The target was acyl carrier protein from Yersiniaceae.

Target sequence: MTIEHSHFCWLLDELTQIRSYAGQAQCIDRQSRLIIDLHLDSLEMLELVSSVEKYSQQPLEDRIWMEWYRVQDVLDYLVEASTVPEIVS

Starting nanobody, numbered sequentially along its chain: QWQLVESGGGLVQAGGSLRLSCTASGFTGRIVPMGWYRQTAGNEREWVAFIYERLGPRYADSVKGRFTISRDNAKNTVYLQMNSLKPEDTAVYYCATDELEDGDLKLYWGQGTPVTVSS

This is the structural model for those sequences.
Amino acid sequence: MTIEHSHFCWLLDELTQIRSYAGQAQCIDRQSRLIIDLHLDSLEMLELVSSVEKYSQQPLEDRIWMEWYRVQDVLDYLVEASTVPEIVS
Amino acid sequence: QWQLVESGGGLVQAGGSLRLSCTASGFTGRIVPMGWYRQTAGNEREWVAFIYERLGPRYADSVKGRFTISRDNAKNTVYLQMNSLKPEDTAVYYCATDELEDGDLKLYWGQGTPVTVSS
Repeated sequence: MTIEHSHFCWLLDELTQIRSYAGQAQCIDRQSRLIIDLHLDSLEMLELVSSVEKYSQQPLEDRIWMEWYRVQDVLDYLVEASTVPEIVS
Repeated sequence: QWQLVESGGGLVQAGGSLRLSCTASGFTGRIVPMGWYRQTAGNEREWVAFIYERLGPRYADSVKGRFTISRDNAKNTVYLQMNSLKPEDTAVYYCATDELEDGDLKLYWGQGTPVTVSS
């Protein structure tokens, strides 16, 4: 399993938990739009931001996540954050 | 094929400044960050500063406030402005990148440029 794929699997699981309404399967892929396709509201978006911050162990500035449009945007951020040494705050 | 071409090293007095540059070419995958490691004789390479498209710049604690990394995307070039240099900054500075290709990251670095800070 590649490093990018591992981050993607984590992200899919997290998105499913944030929108864990029972009874409907959703197909989430890299091109899925966070608001338009996945229907995240403001609180769910902030829940995602908080989870990414915890997972990446990097402070997540508002101007970064406010640019997030598709799942791919979050994944690109996760790949970047994974290359920062653990000690750097 | 791929290249990381560094320049800007040299000899400088303590308290002085140098600007390093590095140009990347020939990479087939995505360059995730570009930046710098450094190595003193007998020690492991030390992560110094890297710049990311989304995260922006990141610095080791030992250089925060003194070093500034920036990127010129048109030239695929990164710069490290090193101010208030100390003798302990003396090292060979290696331009480096993590390239994402086929879902995996691989670290590449150049031949290095020596920096000597005299007391």

All structures and binding effects were predicted by computation, and none was measured.

Round 1 tried p.Tyr52His + p.Arg54His in the nanobody's CDR2 loop. Tyr52 had touched target Glu80 and Val84 and hydrogen-bonded to Thr83, while Arg54 had formed salt bridges with target Asp73 and Asp76. The variant was predicted to bind far more weakly, and no reliable binding orientation emerged. Histidine, shorter and mostly neutral, probably could not reproduce these interactions.

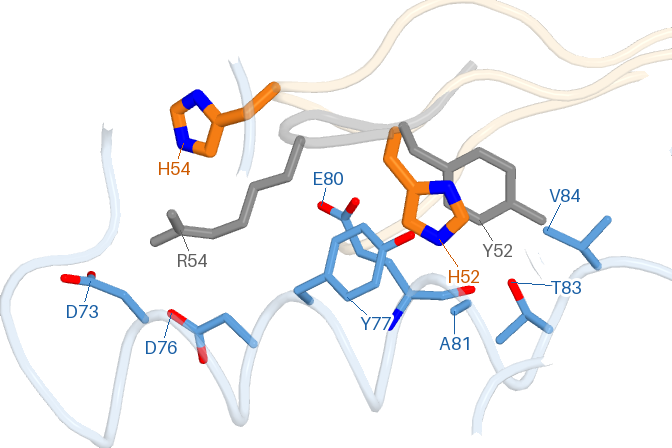
The p.Tyr52His + p.Arg54His variant overlaid on the earlier pose, with old side chains gray, new ones orange, and target residues including Asp73, Asp76 and Thr83 blue. Throughout, dashed lines are the polar contacts of just the one model drawn; the discussion ignores those that don't recur across predictions.

Round 2 applied p.Pro33Leu + p.Asp102Phe to the starting design, where these residues had grazed target Thr83 and Thr2, respectively. The modelled interface deteriorated. Both new side chains remained peripheral, and although binder Phe50 reached target Pro85, binder Tyr52 lost a hydrogen bond to target Thr83, suggesting an indirect cost.

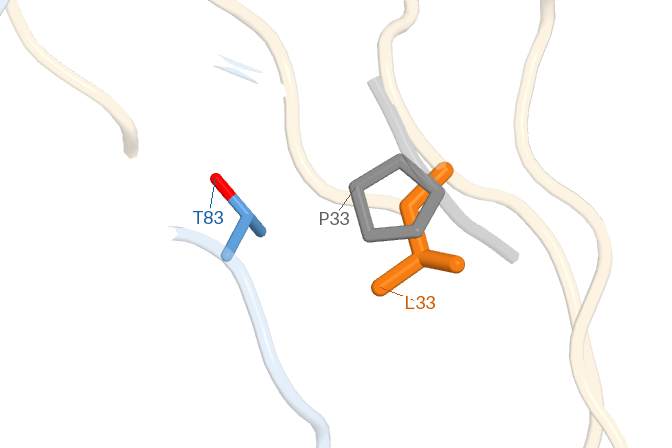
The p.Pro33Leu substitution beside target Thr83.

Round 3 combined p.Arg54Lys + p.Asp98Thr + p.Asp102Tyr. Arg54 had paired with the target aspartates, Asp98 had rested against target Thr83, and Asp102 had skirted target Thr2. The set was expected to reduce affinity sharply, and the variant could not be placed confidently. Lysine kept the charge but lacked arginine's broad hydrogen-bonding group, a possible cause that could not be separated from the other changes.

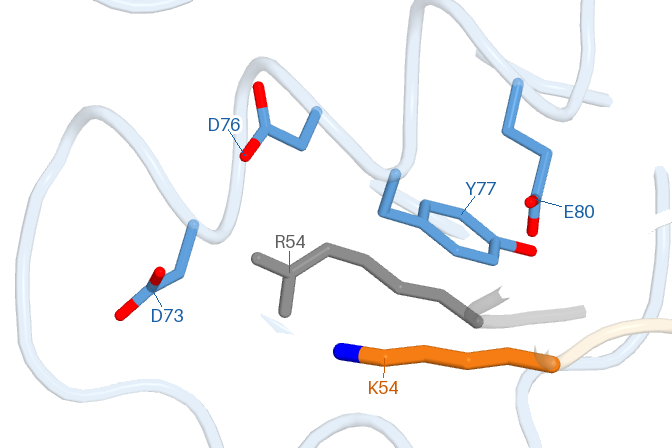
The p.Arg54Lys substitution with target Asp73, Asp76, Tyr77 and Glu80.

Round 4 introduced p.Glu53Lys + p.Leu107Lys. Glu53 had hydrogen-bonded through its backbone to target Glu80, with their negative charges close together, while Leu107 had no stable contact. This variant was predicted to bind more tightly and became the baseline, the design on which subsequent substitutions were made. Lys53 kept the backbone bond and Lys107 found no steady partner, so relief of charge repulsion was the likeliest benefit, despite a lost salt bridge from binder Arg30 to target Glu80.

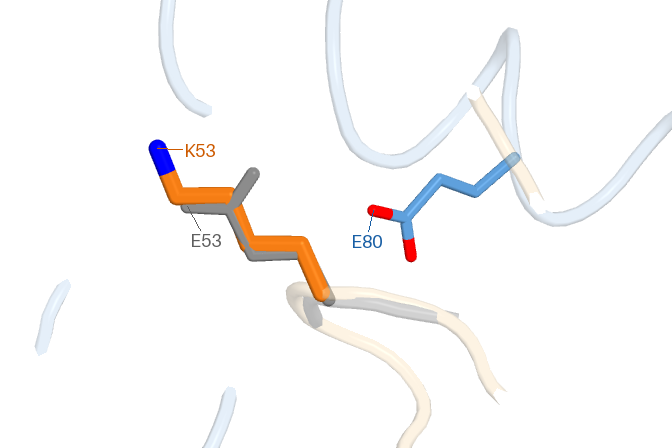
The p.Glu53Lys substitution beside target Glu80.

Round 5 tested p.Arg54Tyr + p.Gly103Tyr. Arg54 had bridged to the target aspartates, and the backbone of Gly103, in CDR3, had hydrogen-bonded to target Thr2, Ile3 and Glu4. The pair was expected to hurt badly. Tyr54 reached target Ile64 and Trp68 but could not form salt bridges, and Tyr103 lost the bonds to target Ile3 and Glu4. Added aromatic contact apparently could not replace these polar interactions.

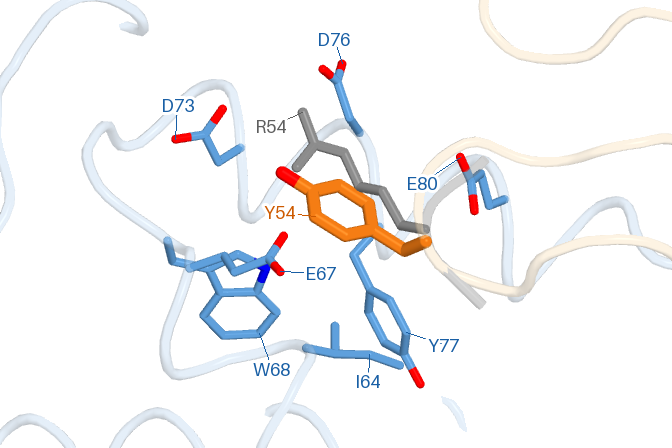
The p.Arg54Tyr substitution among target residues including Ile64, Trp68, Asp73 and Asp76.

In round 6, p.Val32Ile + p.Tyr52Gly altered a CDR1 valine lying against target Val79 and Glu80 and the tyrosine bonded to target Thr83. Predicted binding was much weaker, with no dependable placement. Removing the ring probably left a gap, though the larger isoleucine may also have crowded its neighbours.

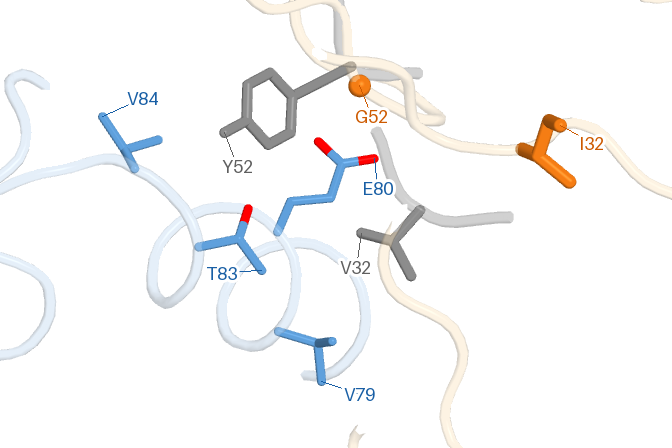
The p.Val32Ile + p.Tyr52Gly variant overlaid on the earlier pose, with target Val79, Glu80, Thr83 and Val84.

Round 7 brought p.Leu55Tyr + p.Leu105Asn. Leu55 had lain against target Tyr77 and Glu80, and Leu105 against target Ile3, Val79 and Thr83. Affinity was expected to fall steeply, and no convincing complex formed in the model. Excess bulk at binder position 55 or lost hydrophobic contact at 105 could have been responsible.

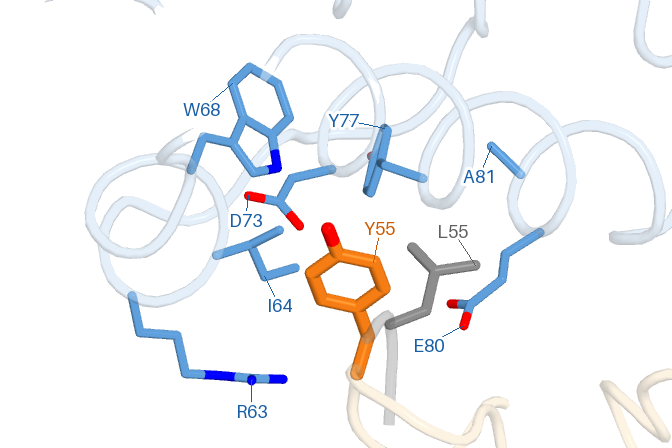
The p.Leu55Tyr substitution overlaid on the earlier pose, near target Arg63, Tyr77 and Glu80.

Round 8 examined p.Leu100Lys + p.Gly103His. Leu100 had touched target Glu4 and Val79, while Gly103 had paired with the backbone at the target's N-terminus. The variant was predicted to bind far more weakly, and its position was uncertain. Lysine may have suited target Val79 poorly, or histidine may have strained a loop that relied on glycine's flexibility.

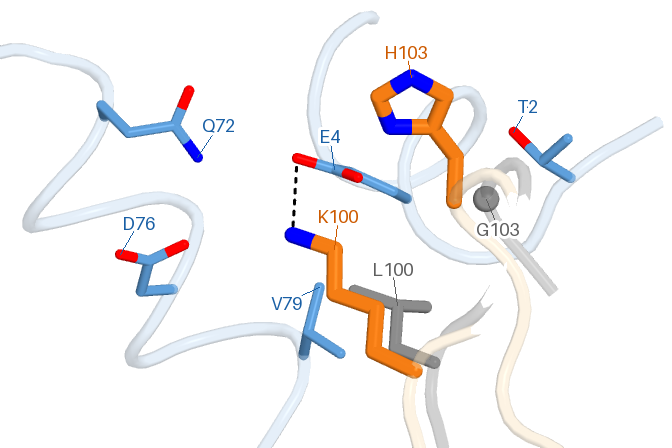
The p.Leu100Lys + p.Gly103His substitutions near target Thr2, Glu4 and Val79.

Round 9 made p.Arg30Lys + p.Arg58Leu + p.Gly103Trp. Binder Arg30 had paired with target Asp76, Arg58 had brushed target Gln58 and Glu61, and Gly103 had held the target's N-terminal backbone. The modelled interface deteriorated greatly. Lys30 kept its salt bridge, Leu58 met target Val84, and Trp103 reached target His5 and Phe8. However, the backbone bonds to target Ile3 and Glu4 disappeared, which probably outweighed the added contact.

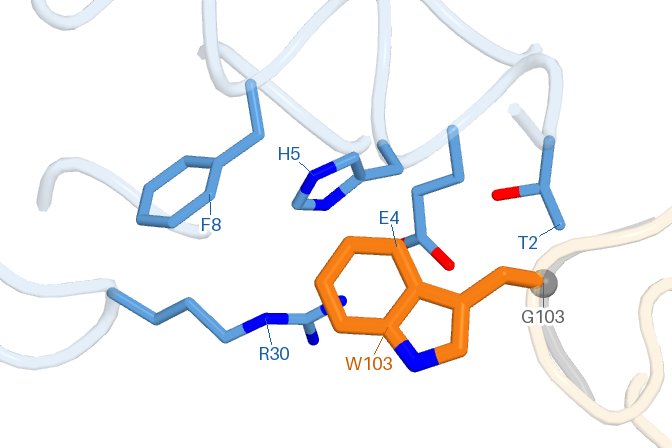
The p.Gly103Trp substitution with the target's Thr2, Glu4, His5, Phe8 and Arg30.

Round 10 paired p.Tyr52Arg + p.Asp102Phe, replacing the ring against target Glu80, Thr83 and Val84 and an aspartate at the interface's edge. This was expected to hurt severely, and no trustworthy arrangement was found. Despite the nearby negative charge, flexible arginine was probably a poor substitute for the ring's shape.

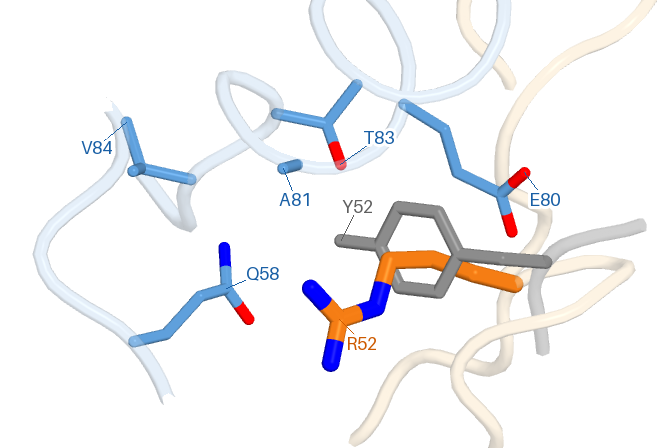
The p.Tyr52Arg substitution near target Glu80, Thr83 and Val84.

Round 11 tried p.Leu55Thr + p.Asp104Tyr. Leu55 had contacted target Tyr77 and Glu80, while Asp104 had touched target Thr2 and hydrogen-bonded to the backbone of Ile3. Much weaker binding was predicted. Thr55 gained a hydrogen bond to target Glu80, but Tyr104 lost the bond to target Ile3, and binder Arg54 left target Tyr77. Both loops seemed to fit less well.

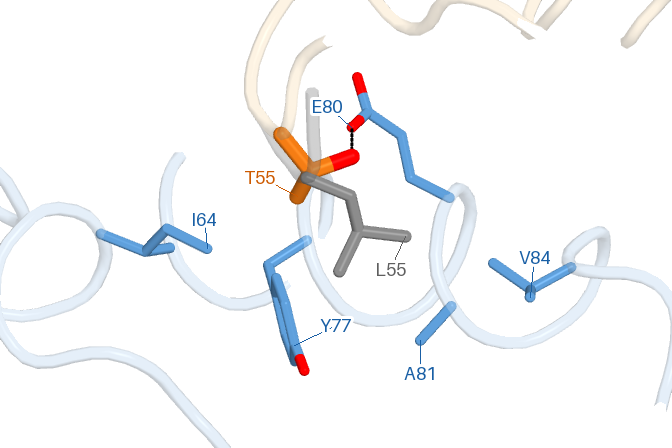
The p.Leu55Thr substitution near target Ile64, Tyr77 and Glu80.

Round 12 tested p.Asp98Ile + p.Lys106Arg. Asp98 had rested against target Thr83, and Lys106 had no lasting contact. The pair was expected to enhance affinity and entered the baseline. Ile98 still touched target Thr83, Arg106 stayed unengaged, and some CDR3 contacts with target Ile3 and Val79 were lost. The contacts did not explain the gain, although removing a partly buried charge may have helped.

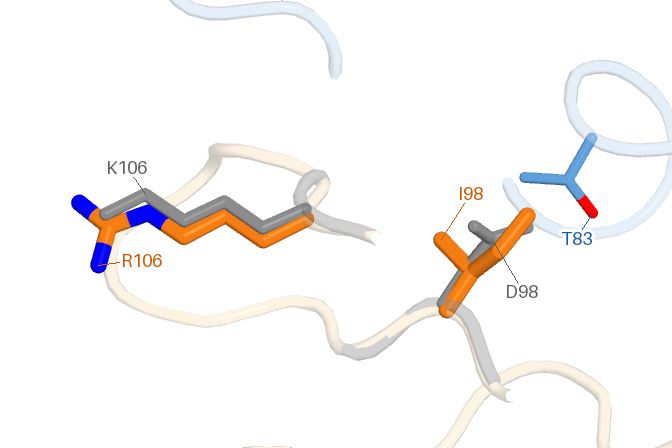
The p.Asp98Ile + p.Lys106Arg substitutions with target Thr83.

In round 13, p.Leu55Tyr + p.Leu105Tyr replaced one leucine touching target Tyr77, Glu80 and Ala81 and another touching target Thr83. Predicted affinity dropped greatly, and the nanobody had no well-defined placement. The resemblance to round 7 suggested that tyrosine fitted poorly at binder position 55, though position 105 changed both times.

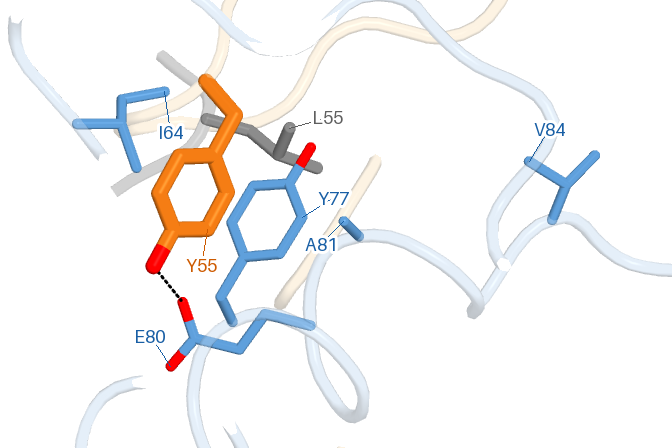
The p.Leu55Tyr substitution near target Tyr77, Glu80 and Ala81.

Round 14 combined p.Pro33Gly + p.Leu55Ile + p.Ile98Val. Pro33 had grazed target Thr83, Ile98 had rested on it, and Leu55 had contacted target Tyr77, Glu80 and Ala81. The modelled interface improved, and all three joined the baseline. Ile55 and Val98 retained their predecessors' contacts, while Gly33 made no steady ones. Binder Val32 gained target Thr83 and framework Tyr37 engaged target Pro85, although binder Tyr52 lost some hydrogen bonding. A subtle resettling may have helped, but no single substitution could be credited.

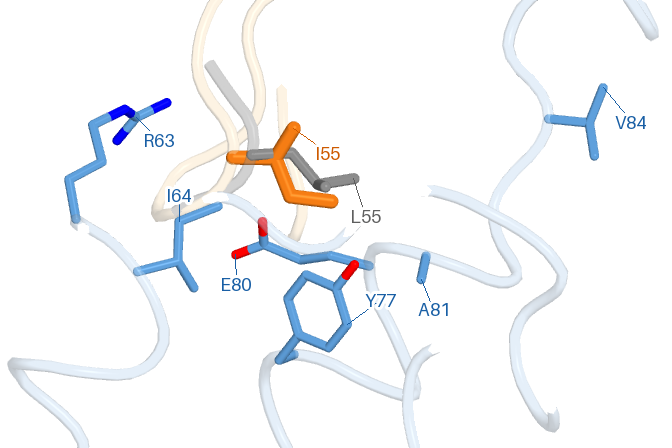
The p.Leu55Ile substitution near target Arg63, Tyr77, Glu80 and Ala81.

Round 15 introduced p.Tyr52Thr + p.Ile55Phe. Tyr52 had bonded to the backbone of target Thr83, and the backbone of Ile55 to target Arg63 and Glu80. The variant was predicted to bind far more weakly. Thr52 hydrogen-bonded to target Glu80 and Phe55 spread to target Gln58 and Val84, but the original bonds vanished, as did binder Tyr37's hold on target Pro85. The altered side-chain sizes probably shifted the fit.

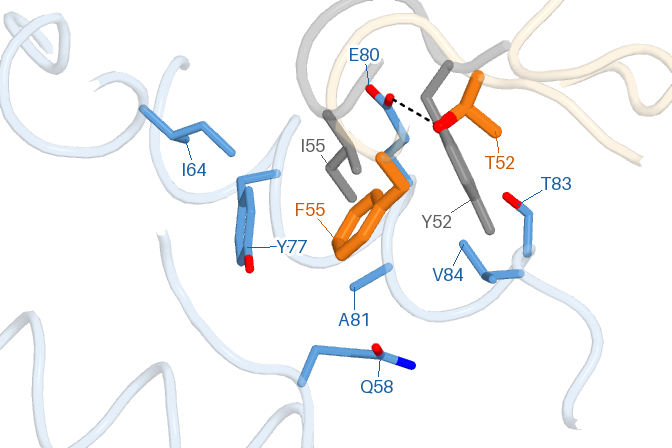
The p.Tyr52Thr + p.Ile55Phe substitutions near target Gln58, Tyr77, Glu80 and Thr83.

Round 16 examined p.Leu100Tyr + p.Leu105Phe. Leu100 had touched target Glu4 and Val79, and Leu105 target Ile3 and Thr83. The pair was expected to reduce affinity. Tyr100 bonded to the backbone of target Glu4 and Phe105 reached target Val79 and Ser82, but binder Gly103 lost its bond to target Ile3. The rings may have displaced CDR3.

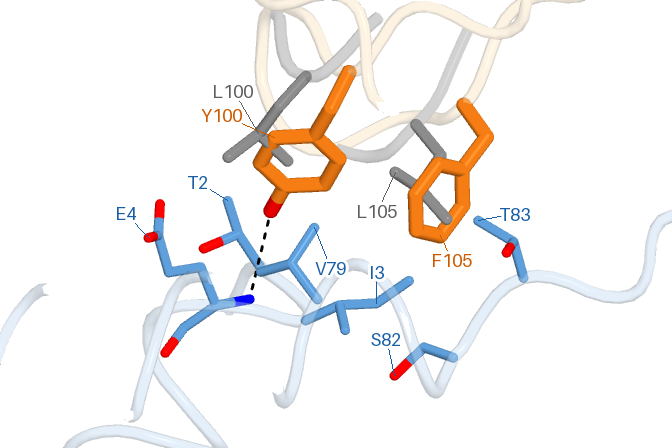
The p.Leu100Tyr + p.Leu105Phe substitutions near target Ile3, Glu4, Val79 and Ser82.

Round 17 made p.Gly103Glu + p.Leu105Val. Gly103 had paired with the backbone of target Ile3 and Glu4, while Leu105 had lain against target Ile3 and Thr83. The modelled interface deteriorated. Glu103 kept the backbone bonds and formed a salt bridge with the target's Arg30, but sat near target Glu4, and Val105 made only glancing contact. Charge repulsion and looser packing were plausible costs.

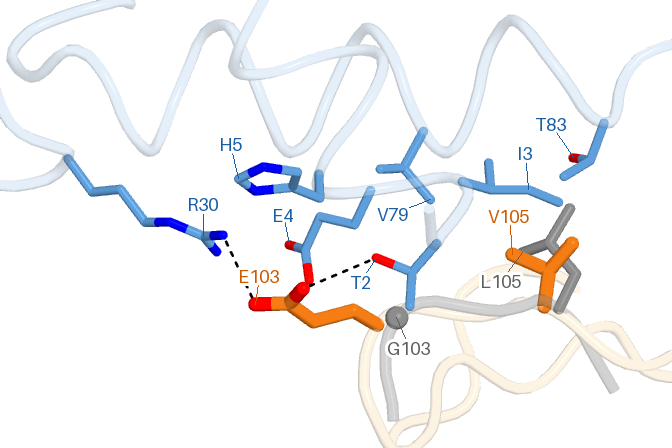
The p.Gly103Glu + p.Leu105Val substitutions near the target's Ile3, Glu4, Arg30 and Thr83.

The best design was therefore the baseline from round 14, carrying p.Pro33Gly + p.Glu53Lys + p.Leu55Ile + p.Asp98Val + p.Lys106Arg + p.Leu107Lys. It had a confidently modelled interface and was predicted to bind far more tightly than the starting nanobody.

Final sequence: QWQLVESGGGLVQAGGSLRLSCTASGFTGRIVGMGWYRQTAGNEREWVAFIYKRIGPRYADSVKGRFTISRDNAKNTVYLQMNSLKPEDTAVYYCATVELEDGDLRKYWGQGTPVTVSS

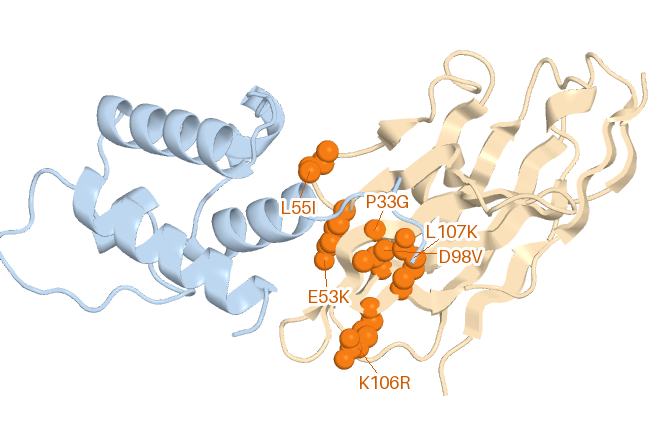
The whole final complex, with the target pale blue, the binder pale orange, and side chains that differed from the start as orange spheres.

Overall, the predictions favored a CDR2 closely matched to the target's acidic helix. Binder Arg54 supplied salt bridges to target Asp73 and Asp76, Tyr52 laid a hydrogen-bonding aromatic side chain against target Glu80 and Thr83, and a branched aliphatic residue at 55 fitted against target Tyr77 and Ala81. They also favored lysine at binder position 53 and a compact hydrophobic residue at 98 over the original acidic residues, although these changes were never tested alone.

In CDR3, the preferred designs kept leucines at 100 and 105 and glycine at 103, whose backbone paired with target Ile3 and Glu4. Binder Arg30 added salt bridges to target Glu4 and Asp76, while binder Tyr37, Trp47, Phe50, Lys107 and Trp109 held the target's tail from Pro85 to Val88.

The predictions disfavored combinations that replaced binder Tyr52, Arg54 or Gly103, put aromatic rings at 55 or 105, or brought negative charge close to the target's glutamates. Larger side chains often touched more of the target, yet were expected to hurt when salt bridges or backbone hydrogen bonds were lost along the way.